Designing a minibinder against a Pseudomonadota nucleotidyltransferase

Target sequence: MLPPPPIYRLPHWAAVRQRFEQFHRNLALTPLQQRDGFAKRAGVVNCLNRAYYGTASDTDHSLFVGSWSKDTAIRPPRDVDVYFLLPIDVYHRFQAYTWNRQSALLQEVKAKLAQTYWNTDISGDGQVVLVNFGSYNVEVVPAFELTTPGHYWICDTNNGGSYKETAPWAEVSALDAADSANAQNVRPLVRMLKAWQANCSVPIKSFHLELLAAEFIAQSQ

Starting binder: MDFLLAFMSFLKYFFKLLNNGASDKYREIFEDIDDDFDDILERLIDFSKSFAADIVSNDDDDDDDDDDVIDILYELFDEFLDRALR

Backbone model:
């Protein structure tokens, strides 16, 4: 429930409330930040399409995922997430590795990106290849498409290496549904909570914060 | 939407879930922060104290820790906004 405690109606809280509305408005990425992030994502995708498919495409074989896709990205801008769908013969080639084939795969993707971004800091670990452009990072998730629509295998280099199944569109769809059911109030709350999470170093995963926010708003009607 | 009320009410909800930690549904969400509840709450309180005008609930009032946390967060979140969103 959202009880309106009496102290929230005091005059100085009206001023705090107005500043908080400005806080929310100031969370949105500027048009320049948006254009810069999309351009860097496009360049990375183009590089990988040339390397893996021999084509020059800013969009092919990529999934726009993460906070930018969910419209929950906030200032200061964080990493731009992208899945890049690798050809299946890459999967088979790395099956020959006997130790942490996922790490070897991430290092190959890193090496392909370094051919274009030779003067850029690039790292490959965990689930991603991170391209550090200074203003934004682009987090590349190399992925293999599964027969189940919207499901993918991604690398995880921990514990000797494994593939993990993910369904990134399920997250976007759940957030869309929650907002549609709640007058579009879920995403504004999520943006504010992500700012809180960052400022106070709250060790909760962003996806879990989204789930709690949606559940809270739904209970409040 | 009253953004301030929604945000502060969510924090109250979040800390009640974290403190009570009983449901399997929430246990998985909070697994990385089970033992950090008091630390997270202390960081919010300390953040609030370092930047606040002195706010004091009514002198006869305060059996309710949740209301105290909300009052502190309101006053001190002004300083958080001033610092974090320049």
């Amino acid at each position: 429930m959202l009880p309106p405690p009496p102290i929230y109606r005091l005059p100085h809280w009206a001023a705090v409330r107005q500043r908080f509305e400005q806080f929310h408005r100031n969370l949105a990425l500027t048009p320049l930040q948006q254009r810069d992030g999309f351009a860097k994502r496009a360049g990375v995708v183009n590089c990988l399409n040339r390397a893996y498919y021999g084509t020059a495409s800013d969009t092919d074989h990529s999934l726009f995922v993460g906070s930018w896709s969910k419209d929950t990205a906030i200032r200061p801008p964080r990493d731009v997430d992208v899945y890049f769908l690798l050809p299946i013969d890459v999967y088979h080639r790395f099956q020959a590795y006997t130790w942490n084939r996922q790490s070897a795969l991430l290092q190959e993707v890193k090496a392909k990106l370094a051919q274009t971004y030779w003067n850029t800091d690039i790292s490959g670990d965990g689930q991603v290849v991170l391209v550090n452009f200074g203003s934004y990072n682009v987090e590349v998730v190399p992925a293999f498409e599964l027969t189940t629509p919207g499901h993918y295998w991604i690398c995880d280099t921990n514990n000797g290496g494994s593939y993990k199944e993910t369904a990134p569109w399920a997250e976007v769809s759940a957030l869309d549904a929650a907002d549609s059911a709640n007058a579009q109030n879920v995403r504004p709350l999520v943006r504010m909570l992500k700012a809180w999470q960052a400022n106070c170093s709250v060790p909760i995963k962003s996806f879990h914060l989204e789930l709690l926010a949606a559940e809270f708003i739904a209970q409040s009607q | 939407m009253d953004f301030l009320l929604a945000f502060m009410s969510f924090l109250k909800y979040f800390f009640k879930l974290l403190n009570n930690g009983a449901s399997d549904k929430y246990r998985e969400i909070f697994e990385d922060i089970d033992d950090d509840f008091d630390d997270i709450l202390e960081r919010l309180i300390d953040f609030s104290k370092s930047f606040a005008a002195d706010i004091v609930s009514n002198d006869d009032d305060d059996d309710d820790d949740d209301d105290d946390v909300i009052d502190i967060l309101y006053e001190l979140f002004d300083e958080f906004l001033d610092r974090a969103l320049r």

Every structure and binding outcome here is computed; none is measured.

1. The first round pairs Ala6Leu, in binder helix 1, with the loop swap Glu28Asp. Ala6 grazes the target's Leu189 and Phe216, and Glu28 its His208. With both introduced, predicted affinity holds steady, and the starting design remains the incumbent. Leu6 reaches target Leu189 and Ile217, but binder Phe3 and Phe10 lose some packing, perhaps offsetting the gain.

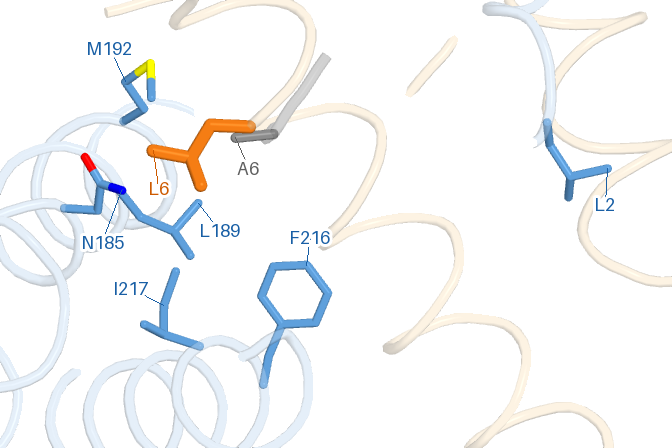
Ala6Leu near Leu189, Phe216 and Ile217, with the old side chain gray, the new one orange and target residues blue. These views use one predicted model apiece and draw its polar contacts as dashes; the discussion ignores those that don't recur across predictions.

2. Ala6Leu returns with Tyr74Asn and Glu75Met in helix 3. Tyr74 lies against the target's Tyr8 and Trp13; Glu75 touches Trp13 and hydrogen-bonds to His12. So, variant versus incumbent: they are predicted to bind about equally. Asn74 loses contact and Met75 finds target Ile7, suggesting that the original contacts are dispensable here.

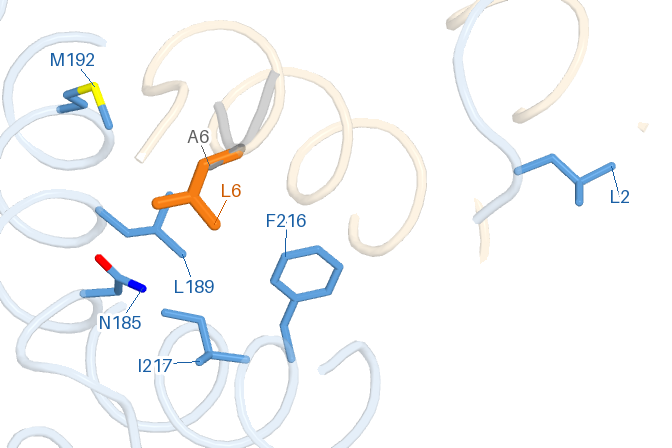
Ala6Leu near target Leu189, Phe216 and Ile217.

3. Ala6Tyr accompanies Tyr74Asn, again replacing the alanine near target Leu189 and the ring against target Tyr8 and Trp13. Applied to the incumbent, the pair is neutral for modelled binding. Tyr6 meets target Asn185. Position 6 seems to accept bulk without rewarding it.

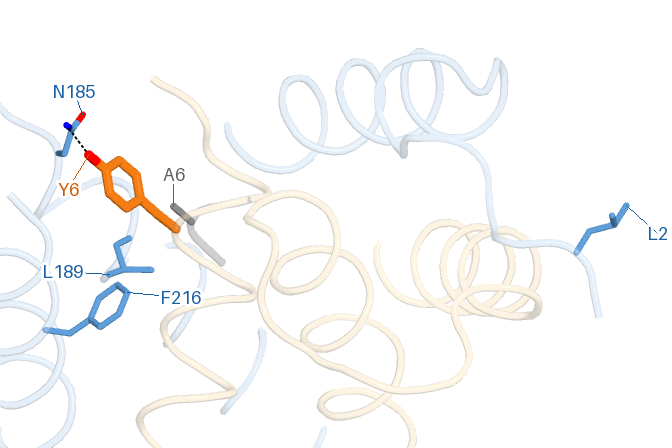
Ala6Tyr near target Asn185, Leu189 and Phe216.

4. Met1Ser changes the N-terminal contact with target Asn185, and Asp78Gly removes a helix 3 salt bridge to target Arg19. With these introduced, computed affinity is essentially unchanged. Ser1 only brushes target Glu21, and Gly78 has no lasting partner. Fresh contacts from binder Ile72 and Leu76 may compensate.

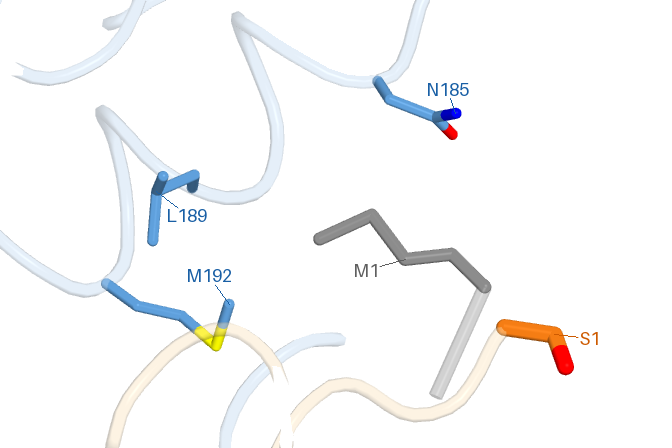
Met1Ser near target Asn185, Leu189 and Met192.

5. Phe7Lys in helix 1 comes with Leu44Gln in helix 2. Phe7 sits among the target's Phe20, Met192, Leu193 and Trp196, and Leu44 also touches Trp196. Against the incumbent, the variant is predicted to bind far more weakly. No reliable complex emerges. Burying charged or polar groups against this oily surface is probably costly, though either swap could be responsible.

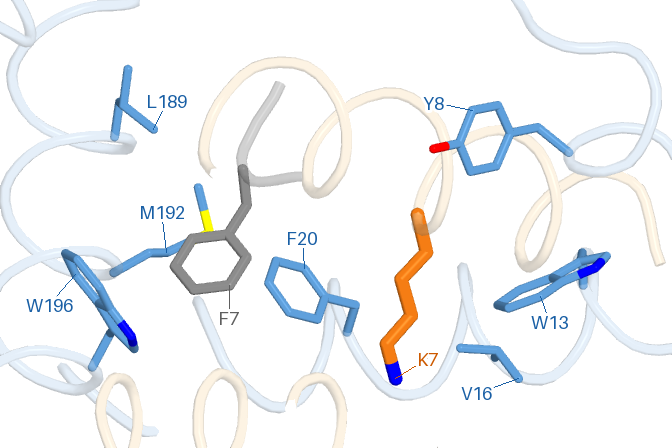
Phe7Lys, overlaid on the earlier design's pose, near target Phe20, Met192 and Trp196.

6. Next come Phe3Tyr in helix 1 and Leu81Ile in helix 3. Phe3 contacts the target's Phe20, Glu21, His24, Pro188 and Met192; Leu81 contacts its Phe20 and Phe23. The pair leaves predicted binding about level. Tyr3 keeps the same neighbors, so a hydroxyl apparently fits this partly polar site, while Ile81 loses contact.

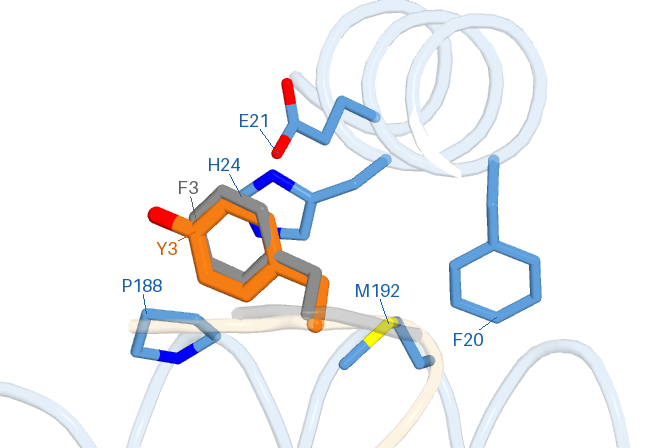
Phe3Tyr among target Phe20, Glu21, His24, Pro188 and Met192.

7. Phe3Ser removes that same ring, while Ser9Trp enlarges a helix 1 residue touching target Phe216. With both introduced, predicted affinity falls sharply. The binder cannot be placed with confidence. Serine may leave the ring's site empty, tryptophan may crowd Phe216, or both.

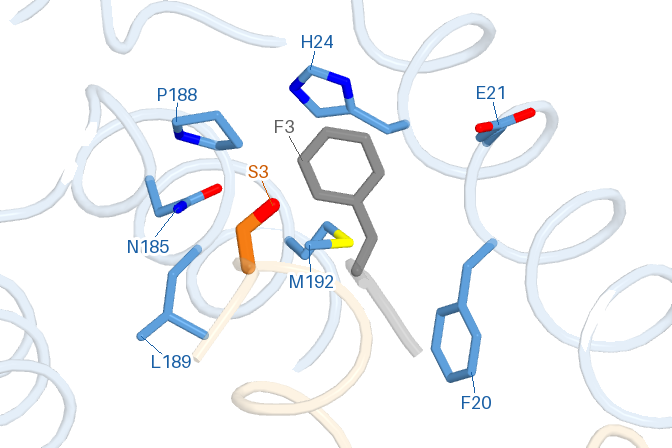
Phe3Ser near target Phe20, His24, Pro188 and Met192.

8. Phe3Tyr, at the ring beside target His24, now joins Leu76Lys, at a helix 3 position without a regular target partner. So, variant versus incumbent: the variant is predicted to bind tighter, and both swaps carry forward. Tyr3 retains target His24, Pro188 and Met192, while Lys76 makes no lasting contact. The binder shifts, its Phe14 reaching target Ile204 and its Tyr26 moving a hydrogen bond from target Glu215 to His208. Since round 6 also had Tyr3, the gain may depend on the combination.

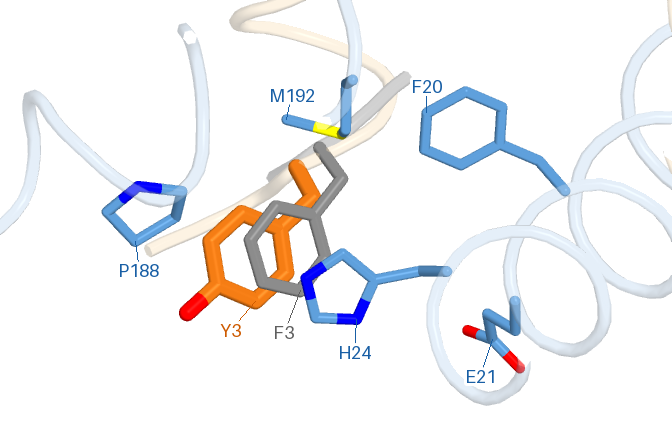
Phe3Tyr beside target His24, Pro188 and Met192.

9. Phe10Val in helix 1 is paired with Ala84Arg in helix 3. Phe10 nestles among the target's Leu189, Leu193, Leu209, Leu212, Ala213 and Phe216; Ala84 touches its Phe23. Applied to the incumbent, the pair strongly disfavors predicted binding. No dependable pose results. Valine is probably too short for this hydrophobic pocket, although the arginine may also interfere.

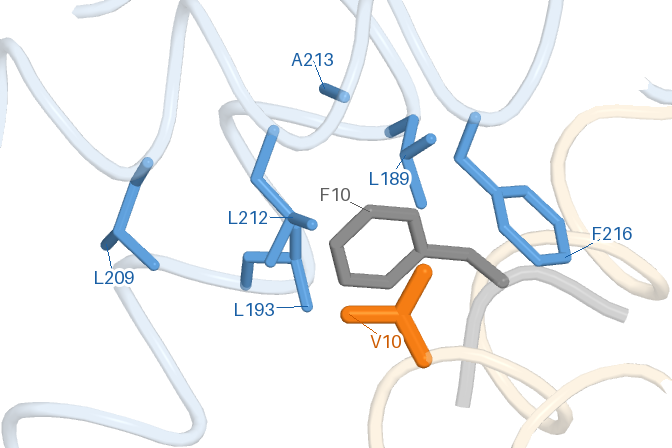
Phe10Val among target Leu189, Leu193, Leu212 and Phe216.

10. This round combines Ile40Val in helix 2 with Asp71Glu and Tyr74Leu in helix 3. Ile40 touches the target's Lys205 and His208, Asp71 skims its Leu10 and Trp13, and Tyr74 covers its His12, Trp13 and Val16. With these introduced, modelled affinity falls. The pose moves, Val40 and Glu71 lack stable contacts, and Leu74 loses target His12. Reduced packing may explain it, but position 74 earlier tolerated asparagine, so no swap can be singled out.

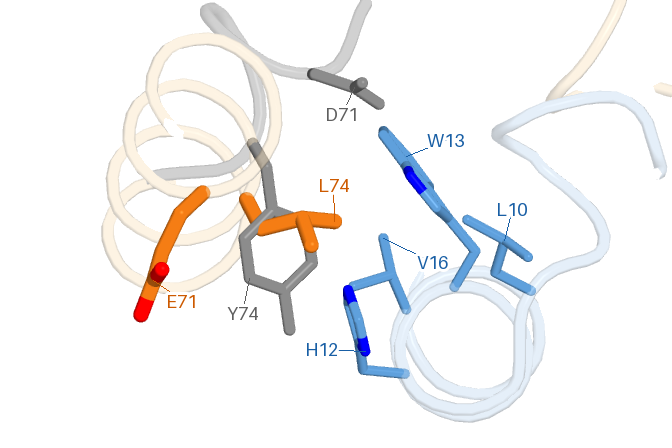
Tyr74Leu and Asp71Glu near target Leu10, His12, Trp13 and Val16.

11. Asp34Tyr in the binder's loop comes with Phe51Tyr in helix 2. Asp34 forms a salt bridge with target Lys205 and a hydrogen bond with His208; Phe51 rests against target Trp196. Compared with the incumbent, the variant is expected to bind more weakly. Neither tyrosine holds a contact. Losing the charge pair and the aromatic packing could each contribute.

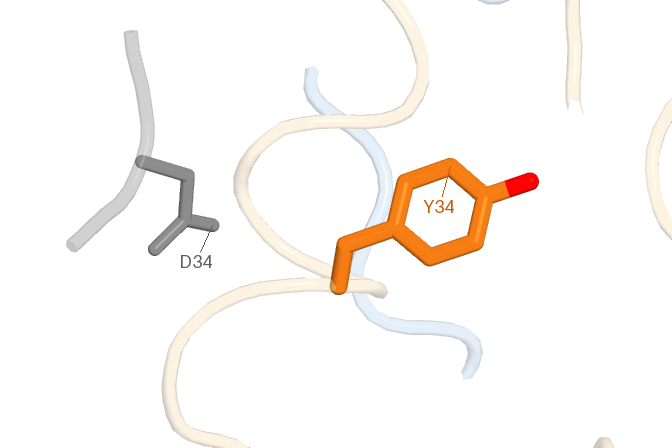
Asp34Tyr, with the old binder overlaid on the new pose and no target residue near enough to draw.

12. Asp71Ser and Asp78Asn neutralize helix 3 acids, the first skimming target Leu10 and Trp13, the second paired with target Arg19. Together they disfavor computed binding. Ser71 loses touch, Asn78 keeps only a hydrogen bond to Arg19, and the pose shifts. Lost charge may matter in this incumbent, but round 4 tolerated Gly78, so the salt bridge alone is an incomplete explanation.

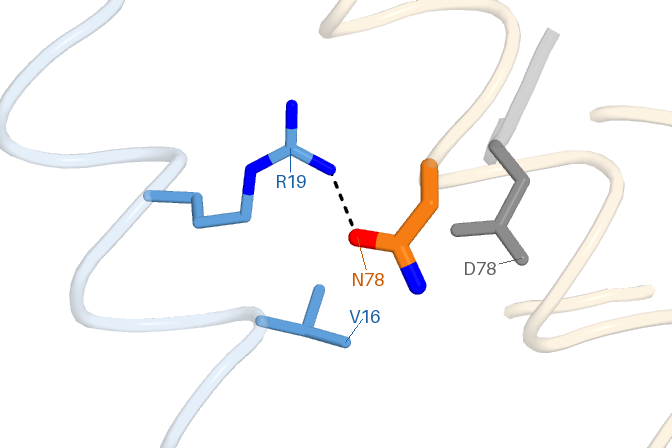
Asp78Asn near target Val16 and Arg19.

13. Tyr3Phe reverses the swap beside target His24, Pro188 and Met192, while Phe15Tyr alters a helix 1 ring against target Trp196. With both introduced, predicted affinity drops. Phe3 keeps those contacts and adds target Phe20, whereas Tyr15 loses Trp196. That makes position 15 a plausible culprit, though the reversal may contribute.

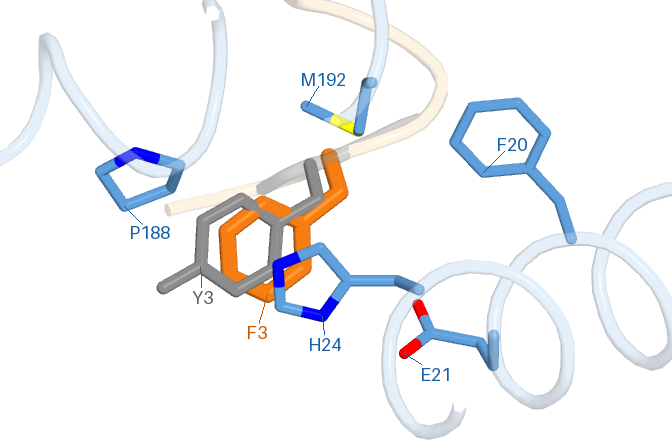
Tyr3Phe among target Phe20, His24, Pro188 and Met192.

14. Phe7Leu trims the ring among target Phe20, Met192, Leu193 and Trp196. Phe47Arg replaces a helix 2 ring touching target Trp196, Val202 and Pro203. So, variant versus incumbent: the variant is predicted to bind tighter, and both swaps are kept. In a shifted pose, Leu7 retains target Phe20 and Met192, while Arg47 lies against target Cys200 and hydrogen-bonds to its backbone. Leucine preserves the oily character that lysine lacks, and arginine's long donor side chain likely suits a helix end. Their separate shares are unknown.

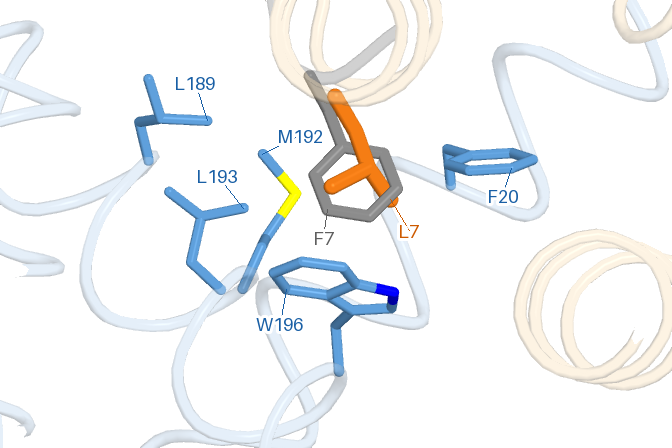
Phe7Leu near target Phe20, Met192, Leu193 and Trp196.

15. Phe10Asn changes the ring in the target's pocket around Leu193 and Phe216, and Arg47Gly removes the side chain bonded to target Cys200. Applied to the incumbent, the pair heavily disfavors modelled binding. No trustworthy arrangement is found. As in round 9, this suggests that the pocket needs a large nonpolar residue, but glycine also forfeits a hydrogen bond and may loosen helix 2.

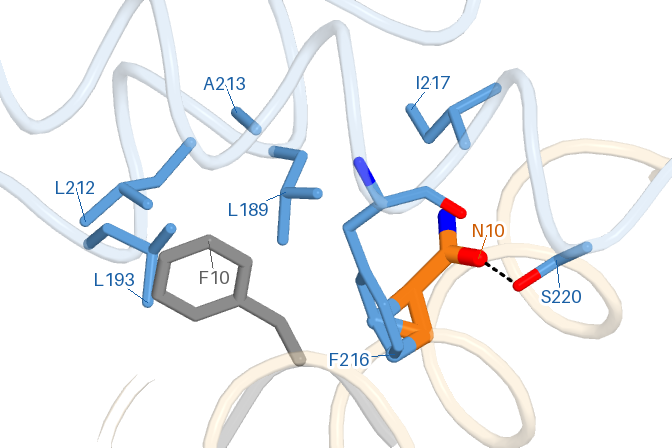
Phe10Asn near target Leu189, Leu193, Leu212 and Phe216.

16. Leu44Phe, Arg47Glu and Ile72Leu come together. Leu44 touches target Val202, Arg47 bonds to target Cys200, and Ile72 in helix 3 meets target His12 and Trp13. With these introduced, computed affinity declines. Phe44 keeps Val202, and Leu72 trades His12 for target Leu10. Glu47 still touches Cys200 but loses the hydrogen bond, a plausible cause since a carboxylate cannot donate as arginine does.

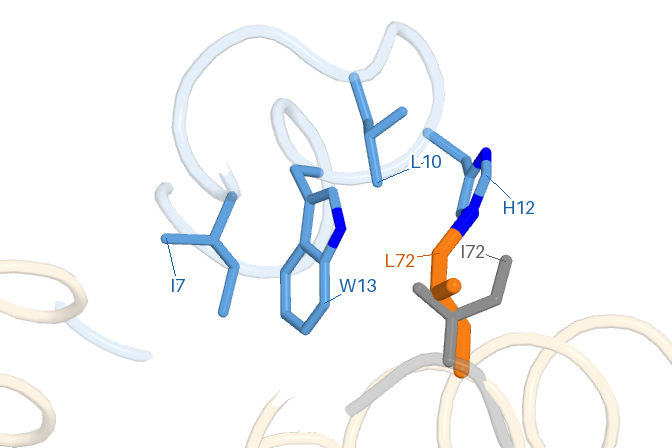
Ile72Leu near target Ile7, Leu10, His12 and Trp13.

17. Leu4Ala and Ser9Gly in helix 1 join the loop swap Asn58Asp. Leu4 contacts the target's Tyr8, Trp13, Val16, Arg17 and Phe20; Ser9 meets its Phe216, and Asn58 its Arg19. Against the incumbent, the variant is predicted to bind tighter, and all three swaps stay. Ala4 keeps Trp13 and Phe20, Gly9 just grazes Phe216, and Asp58 has no stable partner. Binder Asp2 now hydrogen-bonds to target Trp13, which binder Leu5 and Met8 also reach. Smaller side chains may let helix 1 settle against that ring, though no swap is tested alone.

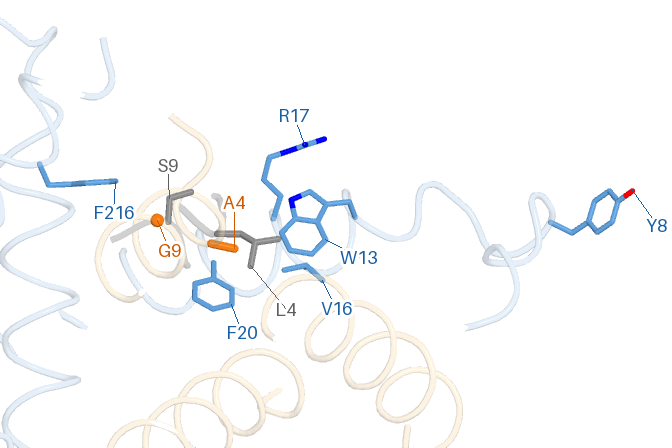
Leu4Ala and Ser9Gly near target Trp13, Phe20 and Phe216.

The best design overall carries Phe3Tyr, Leu4Ala, Phe7Leu, Ser9Gly, Phe47Arg, Asn58Asp and Leu76Lys. It has a confidently modelled interface and is predicted to bind far better than the start.

Final binder: MDYALALMGFLKYFFKLLNNGASDKYREIFEDIDDDFDDILERLIDRSKSFAADIVSDDDDDDDDDDDVIDILYEKFDEFLDRALR

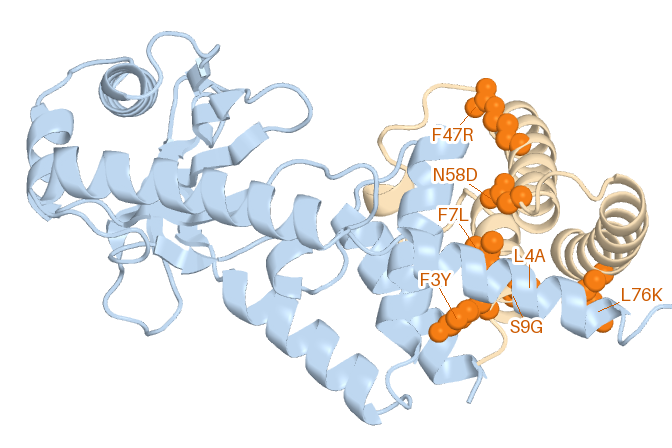
The whole final complex, with the target pale blue, the binder pale orange and side chains that differ from the start as orange spheres.

For this target, the predictions favor a hydrophobic face on binder helix 1. They point to phenylalanine at position 10 for the target's pocket around Leu193, Leu212 and Phe216, an aromatic ring at 3 beside target His24 and Pro188, and a nonpolar residue such as leucine at 7 against target Phe20. Binder Leu11, Phe14 and Phe51 cover target Trp196, and small residues at binder positions 4 and 9 appear to suit the fit.

Around that core, the favored design places a hydrogen-bond donor, Arg47, at the backbone of target Cys200. Binder Glu31 and Asp32 pair with target Lys205, and binder Asp59 and Asp66 with target Arg19.

The predictions argue against shrinking binder Phe10, putting serine at 3, charge at 7 or a bulky ring at 9, and removing the donor at 47. They also caution against tyrosine at 15 or 51, while extra bulk at 6 shows no benefit. Because every round combines swaps, each of these preferences remains an inference.